# Shaping a minibinder against a CHC2 zinc finger domain-containing protein

Our target is a CHC2 zinc finger domain-containing protein from Geoalkalibacter halelectricus, or possibly one domain of it. The site is a helical surface with a hydrophobic middle and lysines along its edge.

Here is the target: MMNALQQAEEMGVHPRWAAIARLRYLKPLIAKAENALAKMTDLIEAGKGAEDINRVYLAYVSQANIDNLQAKLRRYQFEAQQLQDFLDGKKIKEKREFSPEELHMAKNTPIASLLGQTPKGPSKMVKCPFHEDKTASASVKTNRLHCFSGCRPKNGDKSWSPITLLMERDGMSFVDAVKLLLGGQP

And here is our starting minibinder, 66 residues long: MTEEEQIRAFLADLRRFLGEFTPALLEMTAILLDIALDEAAGMPPEVRAAIESAQRRVDRLRRERR

Co-folded model of the target and the binder:
């Protein structure tokens, strides 16, 4: 779901105006939720020792509603903090989730091209970039780099994907590696 | 459960048990009904009307029991 800044960009609205308007909407909701939670907490304490239906109602109906309101408050507070950071000129945390299709495309980038090598033979042999390889002792046959000399990715896999190759050889973040493989430039 | 289904279940519980609620639980119920009313904007109009009817009953009981 798009946040207020993404929506402003799509609609051509000035992002600072959108952020201010969204904060104006969120702040009263946050205050109302905080006040309600404080009152509910006090009322639960005041209602201790209740019998029969009052105990059942306090024990699970009130608590479930408190939990739901707390979750809503946390979502509002997170969004409000991001908007305030944007207005203050701070870097906004990016929750970039790639679609399964984007990840599939990135993983299918020819890994030999990232290595700058022409694979040899039916086993598609290349020199491993993670050790001093004087002969071609790794395979890219599966479009993953598998080193027969025993080098393994730090994540515990048996071979590197195009993504993990860029992360470990070139020091790229996951997000930057995927962006590059989707045709972006670092 | 959807939010509408949760609200309808809550209102059904109130119809059955509201007369047994302590003053503290009546105050809690008033808060919960206000929250439910805010969430009812996208629901059938009879849900909003049922919430408002419950609010009136709760307010009456609160006055009677201080």
């Amino acid at each position: 779901m798009m946040n207020a800044l993404q929506q402003a960009e799509e609609m051509g609205v000035h992002p600072r105006w959108a952020a201010i308007a969204r904060l104006r909407y969120l702040k009263p909701l946050i205050a109302k939720a905080e006040n309600a939670l404080a009152k509910m907490t006090d009322l639960i304490e005041a209602g201790k020792g209740a019998e029969d239906i009052n105990r059942v109602y306090l024990a699970y109906v009130s608590q479930a509603n408190i939990d739901n309101l707390q979750a809503k408050l946390r979502r509002y507070q997170f969004e409000a903090q991001q908007l305030q950071d944007f207005l203050d000129g701070k870097k906004i945390k990016e929750k970039r989730e790639f679609s399964p299709e984007e990840l599939h495309m990135a993983k299918n980038t020819p890994i030999a091209s990232l290595l700058g090598q022409t694979p040899k033979g039916p086993s598609k042999m290349v020199k491993c970039p993670f050790h001093e390889d004087k002969t071609a002792s790794a395979s890219v046959k599966t479009n993953r780099l598998h080193c027969f000399s025993g080098c393994r990715p730090k994540n515990g896999d048996k071979s590197w994907s195009p993504i993990t190759l860029l992360m470990e050889r070139d020091g790229m973040s996951f997000v930057d590696a995927v962006k590059l493989l989707l045709g972006g430039q670092p | 459960m959807t939010e509408e289904e949760q609200i309808r279940a809550f209102l059904a519980d109130l119809r059955r048990f509201l007369g047994e609620f302590t003053p503290a639980l009546l105050e809690m119920t008033a808060i919960l009904l206000d929250i439910a009313l805010d969430e009812a904007a996208g629901m059938p109009p009879e849900v909003r009307a049922a919430i408002e009817s419950a609010q009136r009953r709760v307010d009456r009981l609160r006055r009677e029991r201080r």

Whenever I describe a structure or an effect on binding, it is computed, not measured.

The binder's first helix and the following loop lie against target Ile53, Asn54 and Tyr57. Its second helix covers target Met40 and Leu43 and offers acidic side chains to target Lys32 and Lys72. Each round makes substitutions in the best design so far, which I call the reference.

## M28R and I31M

Our calculations indicate that M28R with I31M disfavors complex formation. In the reference, binder Met28 rests among target Met40, Leu43, Ile44 and Ser62, while binder Ile31 meets target Ala36, Lys39 and Met40. The variant cannot be placed reliably. Burying arginine's charge is a plausible cost, though either substitution could be responsible.

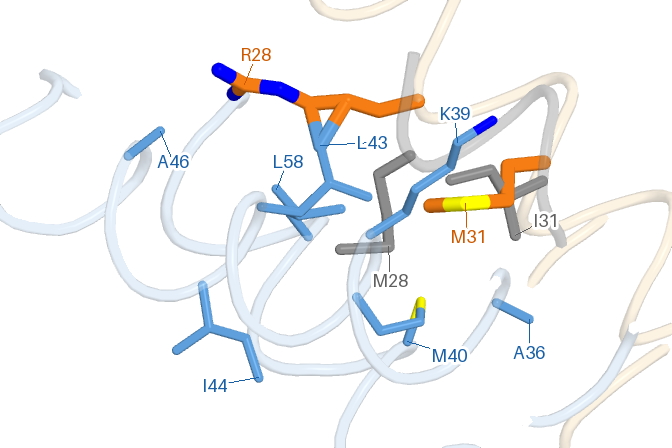
M28R and I31M, with old side chains gray and new ones orange, beside target residues in blue, including Ala36, Met40 and Leu43. Throughout, dashed lines are the polar contacts of just the one model drawn; a bond that most other predictions lack is treated as absent in the text.

## F17W and T22S

With F17W and T22S in place, the target is predicted to be engaged better than by the reference. Tryptophan in the first helix leans on target Ile53, as phenylalanine did. Serine in the loop keeps threonine's hydrogen bonds to target Asn54 but gives up its packing there. These contacts don't explain the gain. We carry both forward.

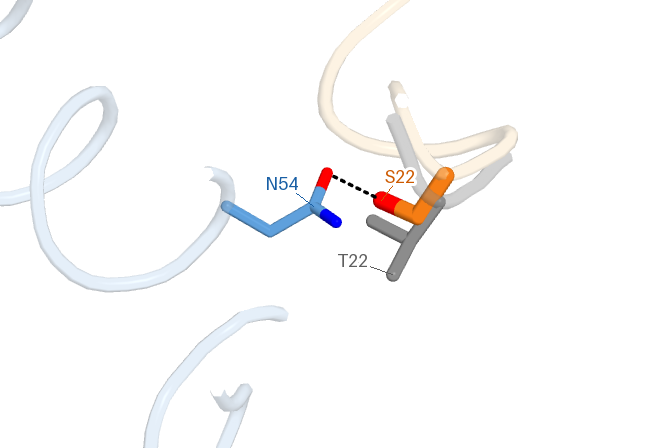
T22S beside target Asn54.

## L25F

Next we evaluate L25F, and this binder is expected to bind far more weakly than the reference. Binder Leu25, early in the second helix, fits against target Asn54, Tyr57 and Leu58. With phenylalanine, no dependable arrangement emerges, which suggests that a rigid ring is too bulky for this spot.

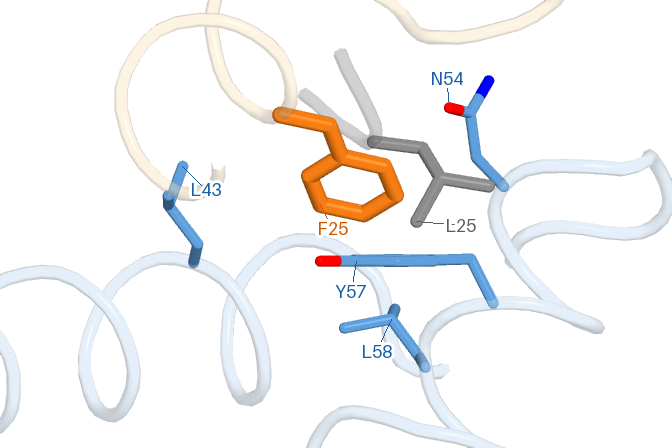
L25F with target Leu43, Asn54, Tyr57 and Leu58.

## Q6N and E27D

The calculations indicate that Q6N with E27D works against complex formation. Binder Gln6 only grazes target Asn68, and binder Glu27 lies against target Leu43. Each substitution keeps the functional group but shortens the side chain, so lost reach may matter, though we have no trustworthy structure to check.

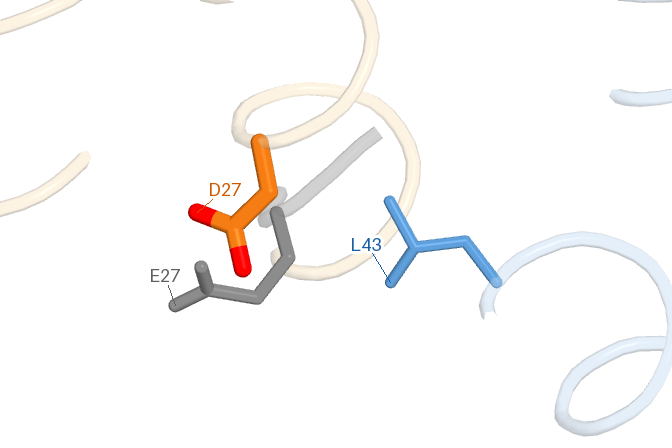
E27D next to target Leu43.

## M28D and E39D

With M28D and E39D, modelled engagement is far worse than the reference's, and the binder's position is uncertain. Aspartate at 28 would bring charge to methionine's hydrophobic patch, where shedding water is costly. At 39, the shorter acid might strain the salt bridge to target Lys72.

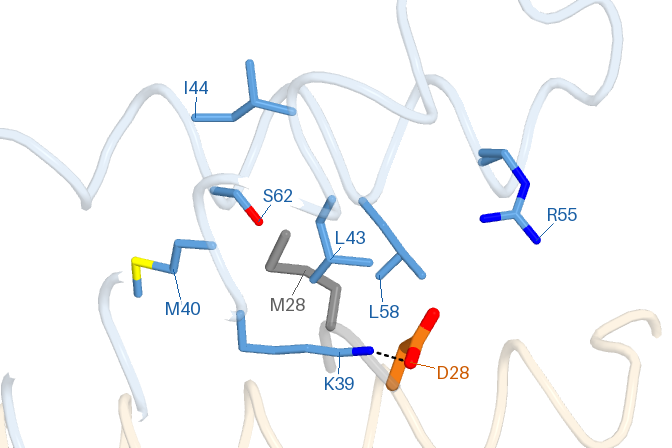
M28D among target Met40, Leu43, Ile44 and Leu58.

## S22T and L25Q

We evaluate S22T with L25Q, and predicted binding is far weaker than for the reference. Binder Ser22 hydrogen-bonds to target Asn54, and binder Leu25 touches target Asn54, Tyr57 and Leu58; their replacements cannot be located with confidence. Since the starting design accommodates threonine, I suspect the polar glutamine.

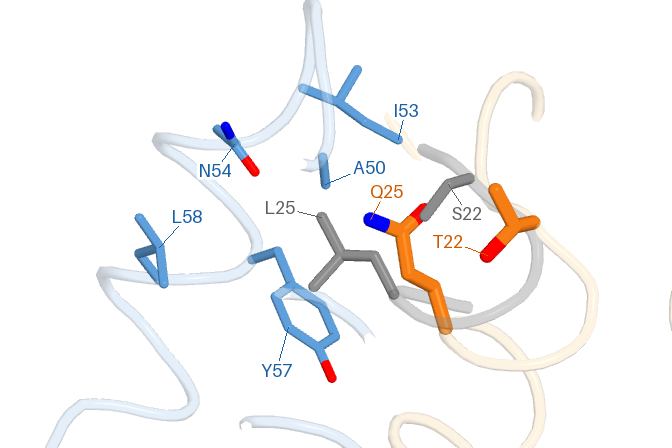
S22T and L25Q near target Asn54, Tyr57 and Leu58.

## L32I and I35L

By our calculations, L32I with I35L strongly favors complex formation. Binder residue 32 stays against target Asn65. Where binder Ile35 only brushed target Met40 and Leu69, leucine settles onto Ala36 and Leu69. Elsewhere, binder Asp13 gains a hydrogen bond to target Tyr57, and binder Met28 leaves target Leu58.

Notice that these substitutions just move a branch in each side chain, so the gain probably reflects a closer match of shape along the second helix. Both enter the reference.

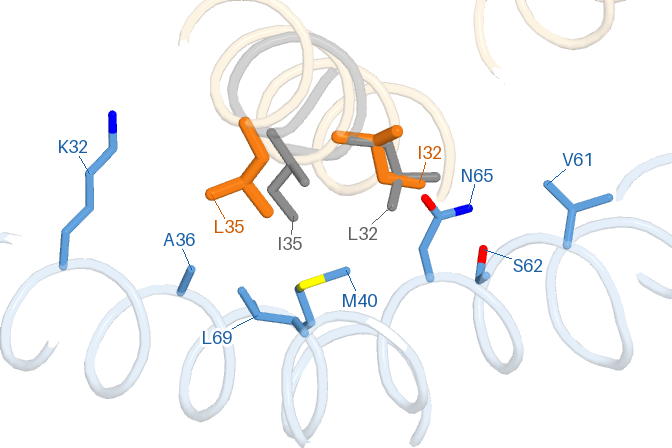
L32I and I35L with target Ala36, Met40, Asn65 and Leu69.

## E20R and I32F

With E20R and I32F in place, predicted engagement falls far below the reference's. Binder residue 20 keeps its backbone hydrogen bond to target Asn54 despite the reversed charge. Binder Phe32 adds target Met40 and Ser62 to the Asn65 contact, but binder Phe10 loses target Val61 and binder Asp13 loses target Tyr57. Perhaps the ring levers the first helix away, although arginine may contribute too.

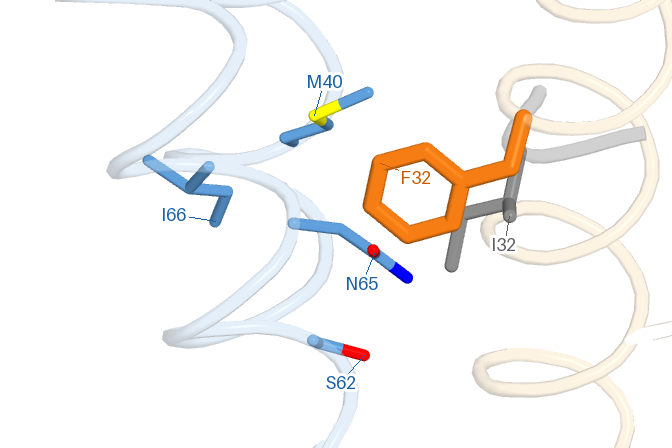
I32F beside target Met40, Ser62, Asn65 and Ile66.

## W17F and I32L

Evaluating W17F with I32L, we expect weaker binding than the reference gives. Both restore starting residues, and their respective contacts with target Ile53 and Asn65 persist, while binder Phe10 slips off target Val61. So at least one of binder Trp17 and Ile32 appears useful, possibly in seating the helices.

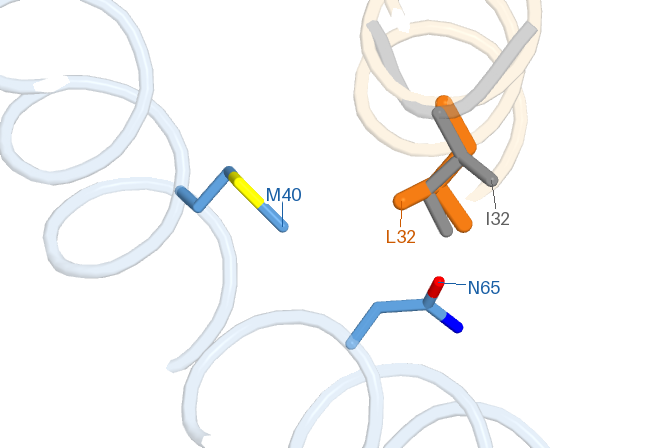
I32L with target Met40 and Asn65.

## L25S and D38W

Our calculations indicate that L25S with D38W strongly disfavors the complex, leaving no credible pose. Serine would put a hydroxyl where leucine meets target Tyr57 and Leu58, and tryptophan cannot make binder Asp38's salt bridge to target Lys32. Either could be costly.

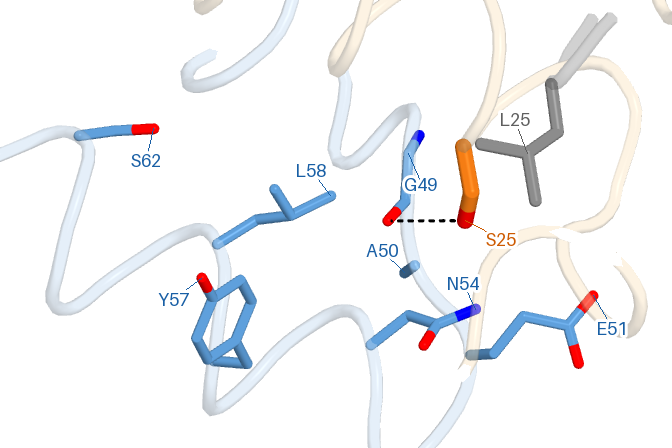
L25S near target Asn54, Tyr57 and Leu58.

## F10V and M28Q

Given F10V and M28Q, the binder is modelled to engage far worse than the reference. Binder Phe10 covers target Tyr57 and Val61, which valine may not reach. Glutamine is about as long as methionine but brings a polar amide to target Met40, Leu43 and Ile44. Both explanations are tentative, because the new contacts are unresolved.

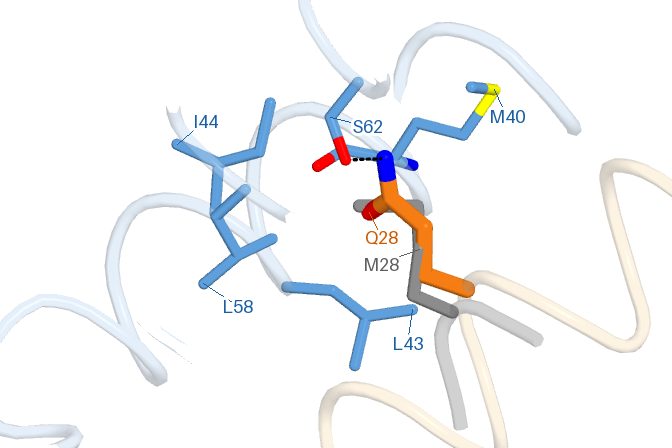
M28Q among target Met40, Leu43, Ile44 and Ser62.

## A24G and L35A

We evaluate A24G with L35A, and computed binding is far weaker than the reference's, with no convincing placement. Binder Ala24 hardly reaches target Leu43, but glycine could loosen the second helix. Alanine at 35 removes most of the side chain that lies on target Ala36 and Leu69.

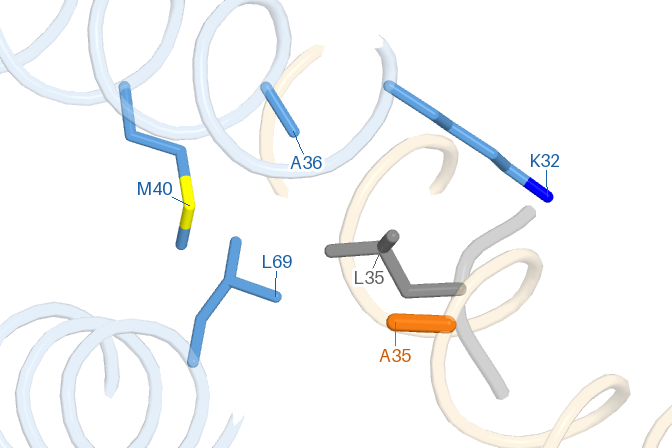
L35A with target Lys32, Ala36, Met40 and Leu69.

## L35V and D38E

The calculations say that L35V with D38E disfavors complex formation. Valine holds on to target Leu69 but loses Ala36, which binder Ile31 picks up. Glutamate preserves the salt bridge to target Lys32, yet binder Asp34 loses its own bridge to that lysine. Side-chain length seems to matter at one or both positions.

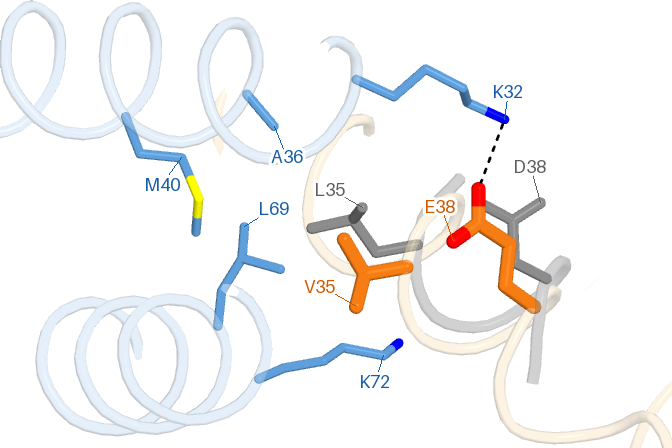
L35V and D38E near target Lys32, Ala36 and Leu69.

## D13F

With D13F in place, the target is predicted to be engaged better than by the reference. Binder Asp13, in the first helix, touches and hydrogen-bonds to target Tyr57. Phenylalanine trades that bond for packing across target Ile53, Tyr57 and Val61, and covering this hydrophobic surface presumably pays for the exchange.

The neighbors adjust too. Binder Glu20 gains packing with target Ile53, and binder Met28 and Thr29 reach target Tyr57. Meanwhile, Met28 leaves target Ile44 and Ser62, and binder Ser22 loses its side-chain hydrogen bond to target Asn54. We keep D13F.

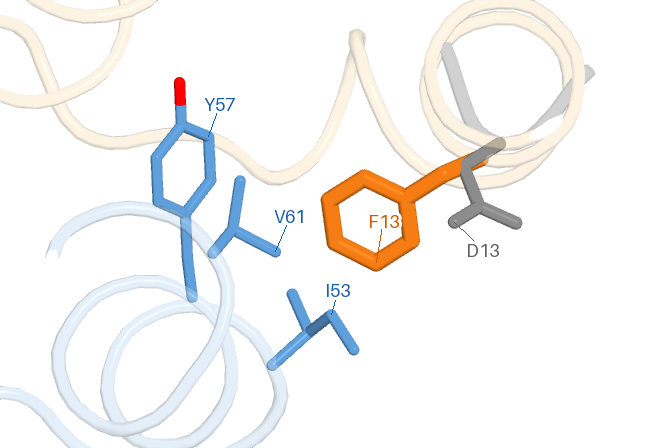
D13F with target Ile53, Tyr57 and Val61.

## A24V and L25A

We evaluate A24V with L25A, and this binder is expected to bind more strongly than the reference. Binder Ala24 only skims target Leu43 and Gly47, whereas valine sits on Leu43 and Ala46. Shrinking binder Leu25 gives up target Asn54 and Leu58 but retains Tyr57. Binder Ser22 recovers its hydrogen bond to target Asn54, and binder Met28 returns to target Ile44, though some other contacts lapse.

Moving bulk one position along may seat this end of the helix better. The pair goes forward together.

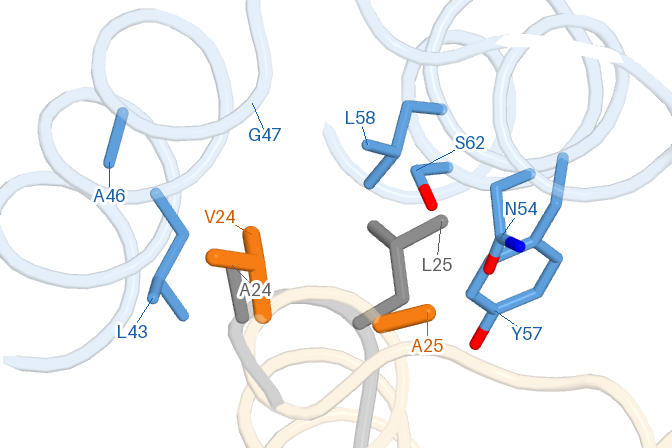
A24V and L25A beside target Leu43, Ala46, Asn54 and Tyr57.

## M28V

Our calculations indicate that M28V disfavors complex formation. Valine still meets target Met40, Leu43 and Tyr57, but misses methionine's other partners, Ile44, Leu58 and Ser62. Binder Val24 also loses target Ala46. Because this substitution comes alone, we can infer that the position needs reach as well as hydrophobicity.

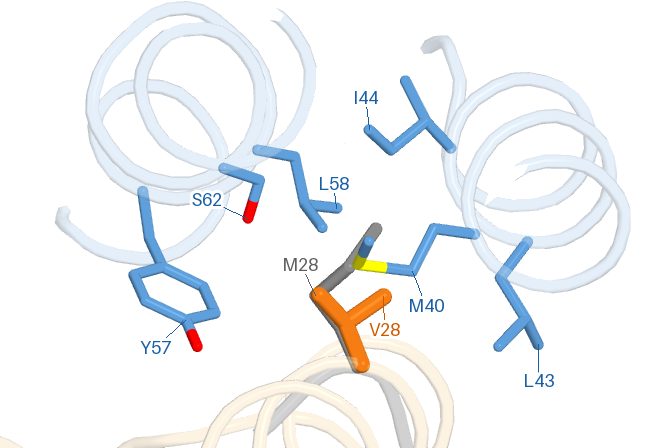
M28V among target Met40, Leu43, Ile44, Tyr57, Leu58 and Ser62.

## A25L and E39N

With A25L and E39N, modelled engagement is worse than the reference's. Leucine regains target Asn54 and Leu58, but binder Glu20 loses its backbone bond to Asn54 and binder Met28 loses Leu58. Asparagine reduces the salt bridge with target Lys72 to a hydrogen bond. Crowding, lost charge or both could be the cause.

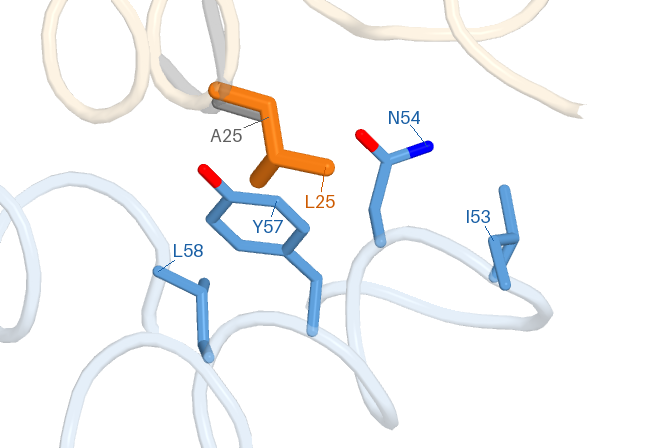
A25L near target Ile53, Asn54, Tyr57 and Leu58.

## V24L and A25L

We evaluate V24L with A25L, and predicted binding is weaker than for the reference. Binder Leu24 adds target Leu58 to valine's contacts, and binder Leu25 adds target Asn54 and Leu58. Yet binder Glu20 again loses its backbone bond, and binder Met28 loses target Ile44 and Leu58. Seeing similar losses in both rounds that restore Leu25 suggests that it displaces its neighbors, although neither isolates it.

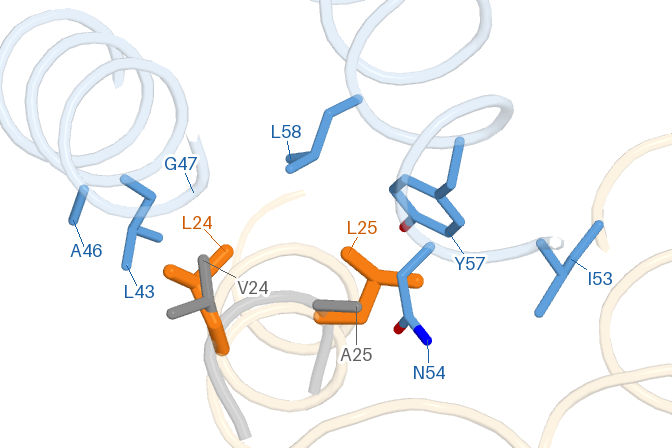
V24L and A25L with target Leu43, Ala46, Asn54 and Leu58.

## The design with D13F, F17W, T22S, A24V, L25A, L32I and I35L

The best design overall carries these seven substitutions. It is predicted to bind far better than the start, and its interface is modelled with confidence.

Here is its sequence: MTEEEQIRAFLAFLRRWLGEFSPVALEMTAIILDLALDEAAGMPPEVRAAIESAQRRVDRLRRERR

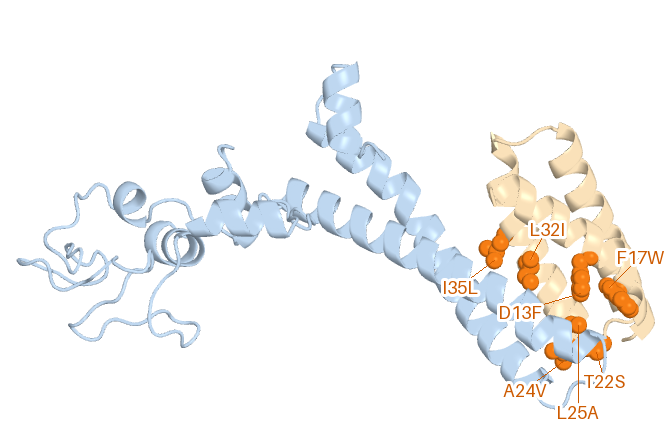
The whole final complex, with the target pale blue, the binder pale orange and side chains that differ from the start as orange spheres.

So what does this target want? The predictions favor aromatic side chains at binder positions 10, 13 and 17, covering target Ile53, Tyr57 and Val61, with the cleanest evidence for Phe13. They favor a long, flexible, nonpolar methionine at binder position 28, reaching from target Met40 to Leu58. Along the same helix, they prefer Val24 paired with Ala25, and Ile32 paired with Leu35.

Around that core, the favored design hydrogen-bonds to target Asn54 through binder Glu20 and Ser22. It also matches acids to lysines, with binder Asp34 and Asp38 at target Lys32, and binder Glu3 and Glu39 at target Lys72.

The predictions argue against a ring at binder position 25 and a short side chain at 28. With less certainty, since these changes come in pairs, they discourage polar residues at 25 or 28, a ring at 32, trimming 10 or 35, and removing the acids at 38 or 39. Above all, they favor added bulk where the rest of the interface can accommodate it, since a side chain can gain contacts while the design as a whole fares worse.